# Designing a minibinder against a QdtA cupin domain protein

The target was a sugar 3,4-ketoisomerase QdtA cupin domain-containing protein from Rhodospirillales.

Target sequence: MSGPALITLPEFRDERGALAFAETPGHFPFEVRRVFFMYELPEGGHRGGHAHRTCHQGILCLHGSLDLSVISPWGRASFTLDSPRLALHLPPLSWVDITVRRPDSVCLVLASHAYDPADYVNDRGEFDALIA

Starting minibinder: NDDDDGAPDVVQVNAVDAEGIDPGLILAGLLLVAYLLARRLLKKGKRKAHRLELNKSDFEKLRAAKSADERMDVARDIIKNATIKVIDDYPI

In silico complex, binder last:
Amino acid sequence: MSGPALITLPEFRDERGALAFAETPGHFPFEVRRVFFMYELPEGGHRGGHAHRTCHQGILCLHGSLDLSVISPWGRASFTLDSPRLALHLPPLSWVDITVRRPDSVCLVLASHAYDPADYVNDRGEFDALIA
Amino acid sequence: NDDDDGAPDVVQVNAVDAEGIDPGLILAGLLLVAYLLARRLLKKGKRKAHRLELNKSDFEKLRAAKSADERMDVARDIIKNATIKVIDDYPI
């Protein structure tokens, strides 16, 4: 299993604009069972502060900009999502903190599992123990 | 509070009990229903996270639609009849 990774999606651009696309399986190493998105995100807002035990996520910024700080068994990494063609794959056991960097940002998440509160790790001490 | 202050909303749609359904149809259905749910919530001024579940029957109805207009009507009907839960804080 690979660690957190930035994926650059294919893009076609002309005078009418740009089209980016993702295929699953293909660009993401999982099939999607849950979609959610957050919108009208205010600059300086914070999201995250969790990890998942088994769920994979693909995170995209469809408008605006997001900074993501990730802790996983592969160490610490930081990512910026500032284009719809960029996606971040978070495998299981990835603790993510997201900071919204532009007003009205839109964060889309594709997830491998339906919502399950038992899959969340909300306590940082528990998370640290899981990846030790 | 008054919920008109521009606080962010979350729309979440889950596929449950959908074994055997084509993965492309699942993704497309989840996105379509999430989009329509978000539009409905904005018109009503809702500012909370909302969760909806789609099952195998929902995806089969979406697949069976014969036109884009019919598919939109099917998706709207799914939302209208669904149990929609308001969710606690939900980072990702």

All structures and binding effects described here were predicted by computation, not measured in a laboratory.

## Round 1: Q12V+V13M

Against the starting design, Q12V+V13M was predicted to make a much poorer binder. In the binder's first strand, Gln12 had hydrogen-bonded to target Arg34 and touched Phe36, while Val13 had paired its backbone with target Val35. The variant could not be placed reliably on the target, and either substitution might have been responsible.

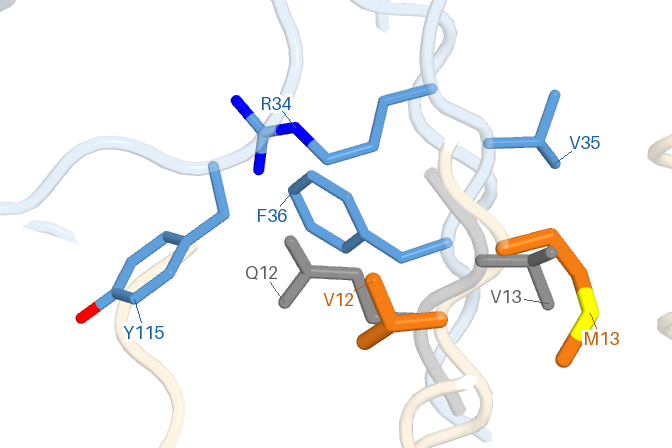
Q12V+V13M near target Arg34, Val35, Phe36 and Tyr115, with old side chains gray, new ones orange and target residues blue. Here and below, any dashes link polar atoms that lie close in one sampled model; only those that persist from model to model count as bonds in the text.

## Round 2: Y35V

The Y35V change was predicted to be roughly neutral for binding. Tyr35, in the binder's first helix, had no persistent target contact, and valine only grazed target Phe37. The ring apparently contributed little, and the starting design remained the running best.

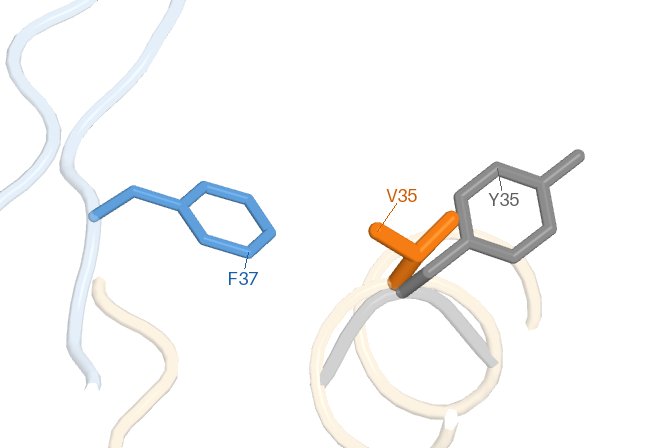
Y35V beside target Phe37.

## Round 3: V13Y

Between V13Y and the running best, predicted binding strongly favored the running best. The backbone bond from binder Val13 to target Val35 gave way to an uncertain binding mode. Since methionine had also appeared here in a poor variant, larger side chains may not fit beside the paired strands.

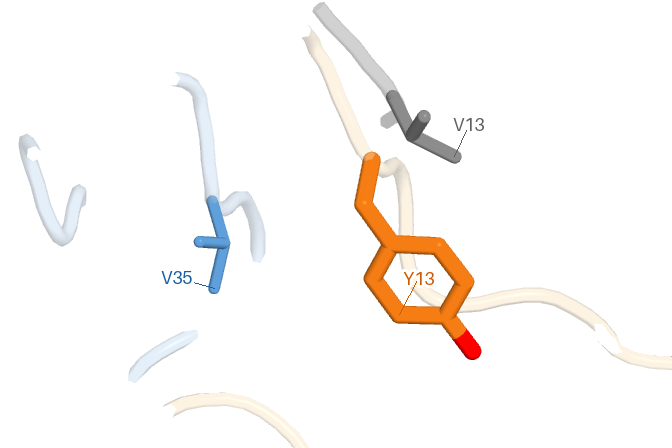
V13Y beside target Val35.

## Round 4: A34E

After A34E, the binder was expected to bind more loosely. Ala34, in its first helix, had rested against target Phe37, whereas the variant had no dependable placement. Glutamate probably brought unwelcome bulk and charge to a close, nonpolar contact.

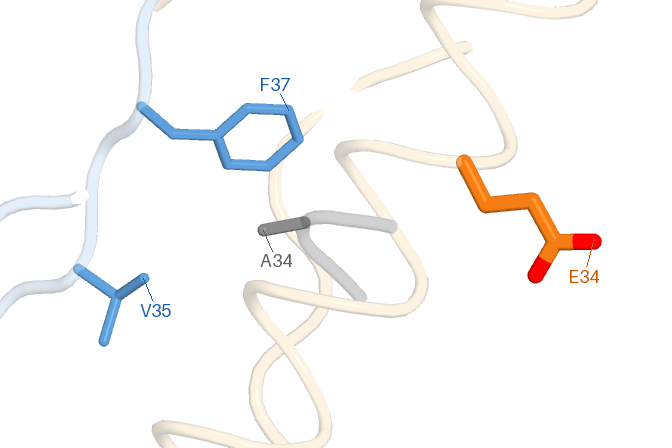
A34E, laid onto the earlier design's pose, with target Val35 and Phe37.

## Round 5: A15P

The A15P variant suffered a large loss of predicted affinity. Ala15, in the binder's first strand, had touched target Arg33 and hydrogen-bonded to its backbone. Proline lacks an amide hydrogen and restricts backbone geometry, which may explain why no convincing complex emerged.

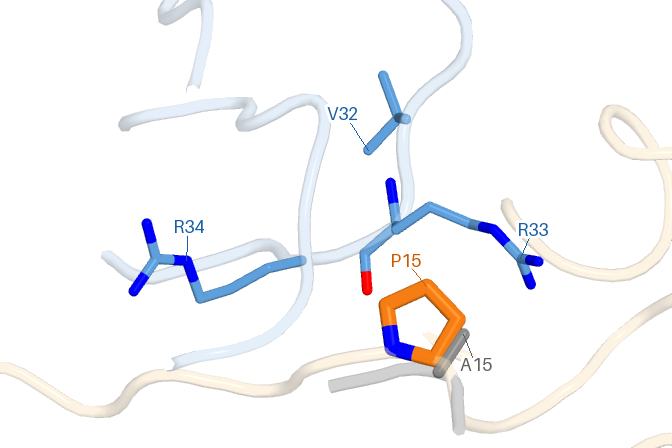
A15P, laid onto the earlier design's pose, with target Val32, Arg33 and Arg34.

## Round 6: L31E

Against the running best, L31E was predicted to leave a far weaker binder. Leu31 had reached from the binder's first helix to target Val35; with glutamate, the position of the binder became uncertain. Burying a carboxylate against a hydrophobic surface was the likely cost.

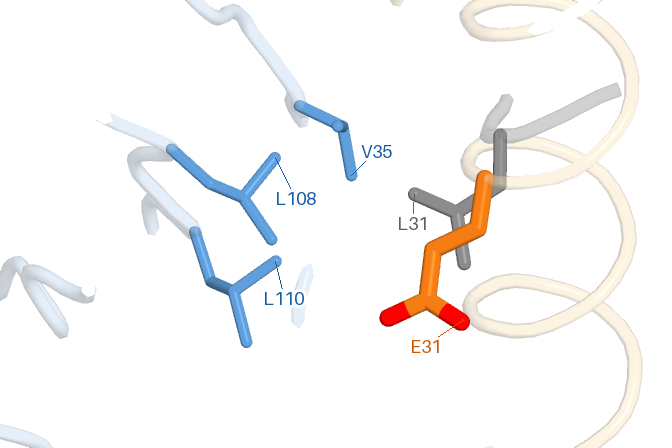
L31E with target Val35, Leu108 and Leu110.

## Round 7: D9L

The D9L change helped predicted binding, and the variant became the running best. In the binder's first strand, both aspartate and leucine lay against target Tyr39 and hydrogen-bonded to its backbone. The unchanged contacts did not explain the gain, although leucine is generally better suited to strands and to aromatic neighbors.

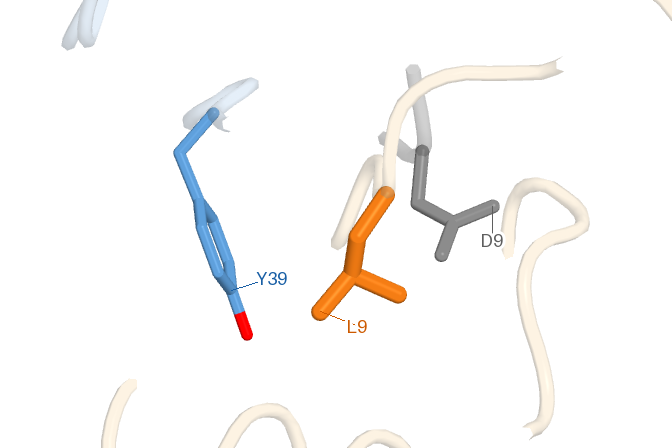
D9L beside target Tyr39.

## Round 8: Q12E

Set against the running best, Q12E held the advantage in predicted binding and was carried forward with D9L. Glu12 kept the binder's contacts with target Arg34 and Phe36 but replaced the hydrogen bond to Arg34 with a salt bridge, plausibly adding charge attraction without altering size.

The binder's C-terminal loop also shifted. Its Tyr90 gained a hydrogen bond to target Arg34, while its Ile92 left target Ile98, met target Arg47 and bonded to the backbone of Gly48.

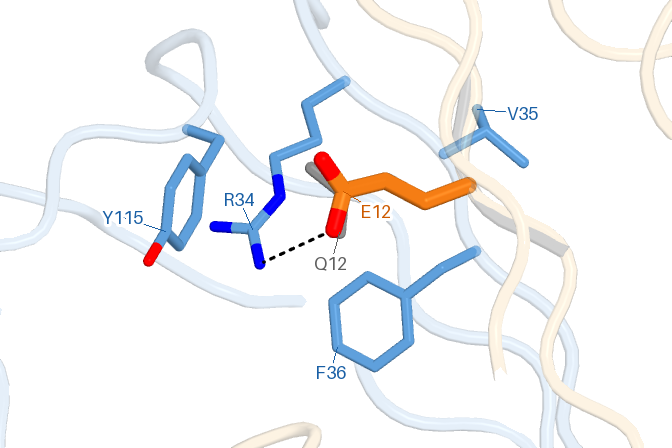
Q12E with target Arg34, Val35, Phe36 and Tyr115.

## Round 9: V10M+A34W

After V10M+A34W, the binder was expected to bind much more loosely. In its first strand, Met10 added target Phe36 to valine's contact with Met38, and in its helix, Trp34 still touched target Phe37. However, binder Leu30 and Tyr90 lost target Arg34, and binder Ile92 lost its bond to target Gly48. Added bulk may have displaced the binder, though neither substitution could be singled out.

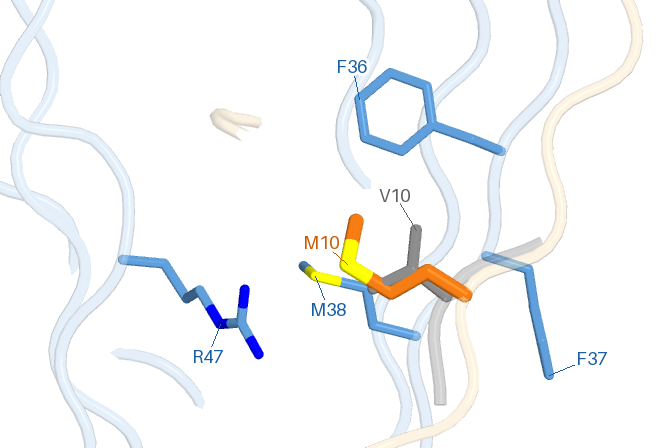
V10M with target Phe36, Phe37, Met38 and Arg47.

## Round 10: Y90D+I92M

The Y90D+I92M variant gained predicted affinity and became the running best. In the binder's C-terminal loop, Tyr90 had engaged target Arg34 and Phe36; Asp90 instead formed a salt bridge with target Arg47 and a hydrogen bond to the Gly48 backbone. Binder Pro91 no longer packed against target Tyr120.

Like isoleucine, binder Met92 touched target Phe36 and Met38, but it gave up target Arg47 and nestled against His50, Ile98 and Val109. Its backbone bonded to target His52 and Gln57 in place of Gly48 and His50. The new charge pair and the flexible hydrophobic side chain could each have helped, but were not tested apart.

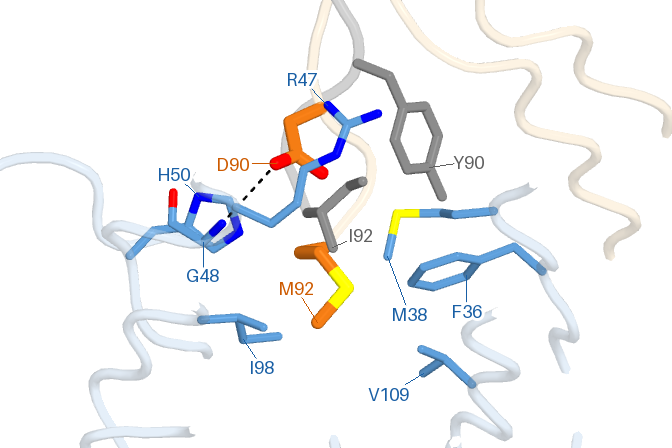
Y90D+I92M with target Phe36, Met38, Arg47, Gly48, His50, Ile98 and Val109.

## Round 11: V10W+P23N

Against the running best, V10W+P23N was predicted to make a poorer binder. Binder Trp10 kept valine's contact with target Met38 and also reached target Arg47. In the first helix, Asn23 retained proline's contact with target Glu31 and added hydrogen bonds to Glu31 and Arg33. These additions did not account for the loss; crowding at position 10 or removal of the rigid proline may have outweighed them.

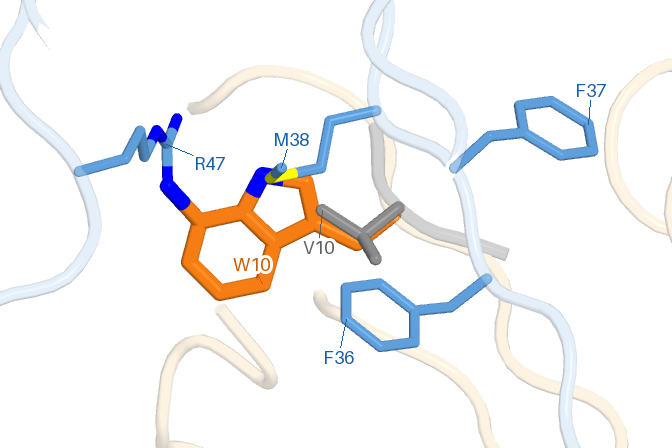
V10W with target Phe36, Phe37, Met38 and Arg47.

## Round 12: V11P

The V11P change severely hurt predicted binding. Val11, in the binder's first strand, had hydrogen-bonded to the backbone of target Phe37, and the variant found no well-defined placement. As at position 15, proline probably disrupted the pairing between binder and target strands.

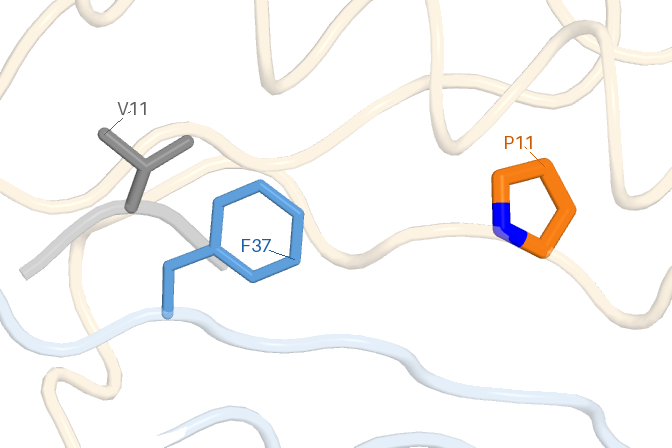
V11P, laid onto the earlier design's pose, with target Phe37.

## Round 13: L27H

Between L27H and the running best, the predicted advantage in binding lay with the running best. Leucine and histidine both touched target Val32 from the binder's first helix. The contact survived, but a polar ring was presumably a worse partner for valine than an aliphatic chain.

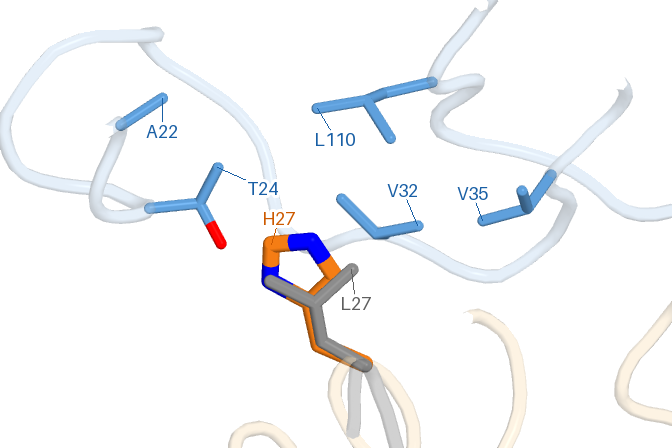
L27H with target Ala22, Thr24, Val32, Val35 and Leu110.

## Round 14: D5A+V11P

After D5A+V11P, the binder was expected to bind far more loosely, and its placement was unresolved. Binder Asp5, in the N-terminal loop, had no lasting target contact, whereas Val11 had paired with target Phe37. V11P alone had fared similarly, so the proline sufficed to explain the result.

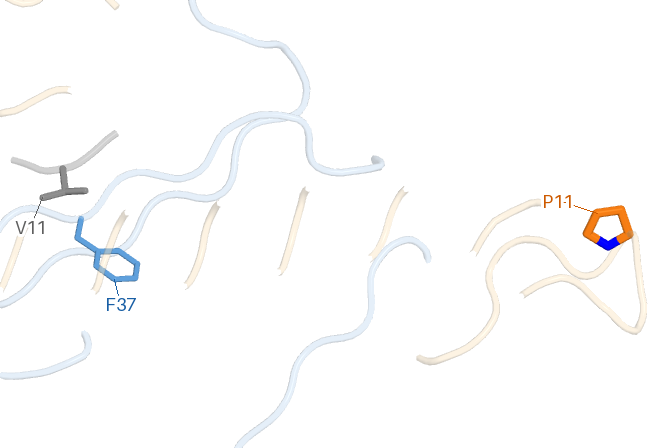
V11P, laid onto the earlier design's pose, beside target Phe37.

## Round 15: N14Q+K43R

The N14Q+K43R variant roughly kept its predicted affinity and was not adopted. In the binder's first strand, Gln14 reproduced asparagine's contacts with target Arg34 and Ala114 and its hydrogen bond to the Tyr115 backbone. Neither lysine nor arginine at helix position 43 steadily touched the target. Elsewhere, binder Asp89 gained a hydrogen bond to target Tyr115, while binder Ala15 stopped packing against target Arg33. Both conservative substitutions appeared tolerable.

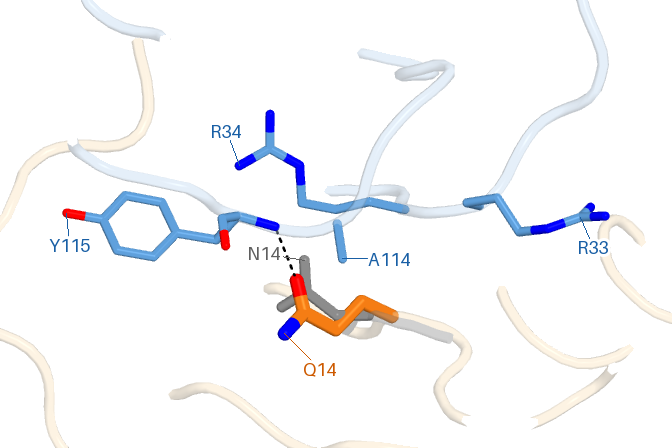
N14Q with target Arg33, Arg34, Ala114 and Tyr115.

## Round 16: R51N

Against the running best, R51N was predicted to leave a much poorer binder. Arg51, in the binder's second strand, had lain against target Tyr115, which the shorter asparagine scarcely reached. Losing a long, cationic partner for that ring was a plausible cause. New contacts from binder Glu12 to target Tyr115 and from binder Met92 to the target Gly48 backbone did not compensate.

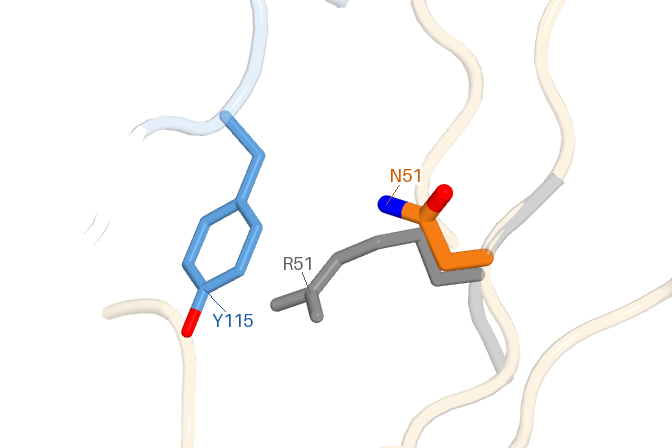
R51N beside target Tyr115.

## Round 17: N14D

The N14D change hurt predicted binding. Binder Asp14 kept asparagine's contacts with target Arg34, Ala114 and Tyr115 and added a salt bridge to Arg34, while binder Val11 gained packing against target Phe37. The contacts therefore did not explain the loss. Because neutral glutamine had been tolerated, the charge may have been costly to bury or may have competed with binder Glu12 for Arg34.

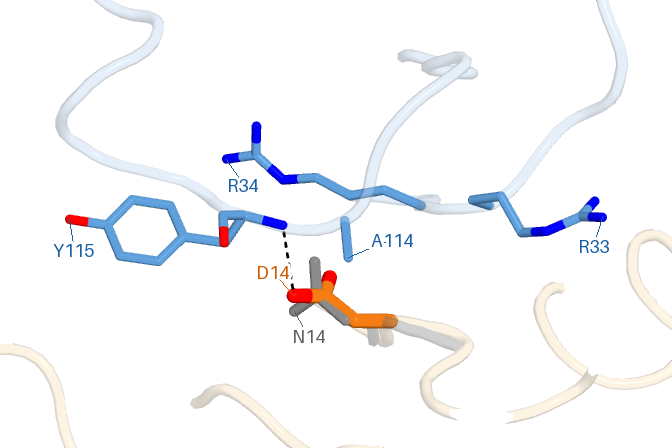
N14D with target Arg33, Arg34, Ala114 and Tyr115.

## The best design and what the target favors

The best design was that of round 10, carrying D9L+Q12E+Y90D+I92M. It had a confidently modelled interface and was predicted to bind far better than the starting design.

Final sequence: NDDDDGAPLVVEVNAVDAEGIDPGLILAGLLLVAYLLARRLLKKGKRKAHRLELNKSDFEKLRAAKSADERMDVARDIIKNATIKVIDDDPM

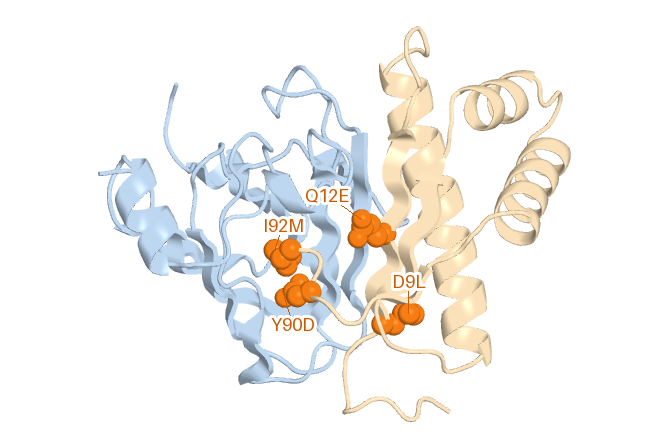
The final complex, with the target pale blue, the binder pale orange and side chains that differ from the start shown as orange spheres.

The predictions favored an unbroken binder strand, with positions 9, 11, 13 and 15 bonded to the backbones of target Tyr39, Phe37, Val35 and Arg33. Along it, they preferred leucine at 9, compact valine at 13, glutamate at 12 facing target Arg34, and a neutral amide at 14. Valine at 10 also seemed preferable, although larger residues were tried only alongside other substitutions.

Beside the strand, the predictions favored a nonpolar helix face, with binder Leu27, Leu31 and Ala34 covering target Val32, Val35 and Phe37. They also favored keeping binder Arg51 against target Tyr115 and, as a pair, binder Asp90 at target Arg47 with binder Met92 among target Phe36, Met38, Ile98 and Val109.

They disfavored proline at binder positions 11 and 15, bulk at 13, polar or charged residues at 27, 31 and 34, and asparagine at 51. Added contacts were not always an advantage: an acid paired with target Arg34 improved predicted binding from position 12 but weakened it from position 14.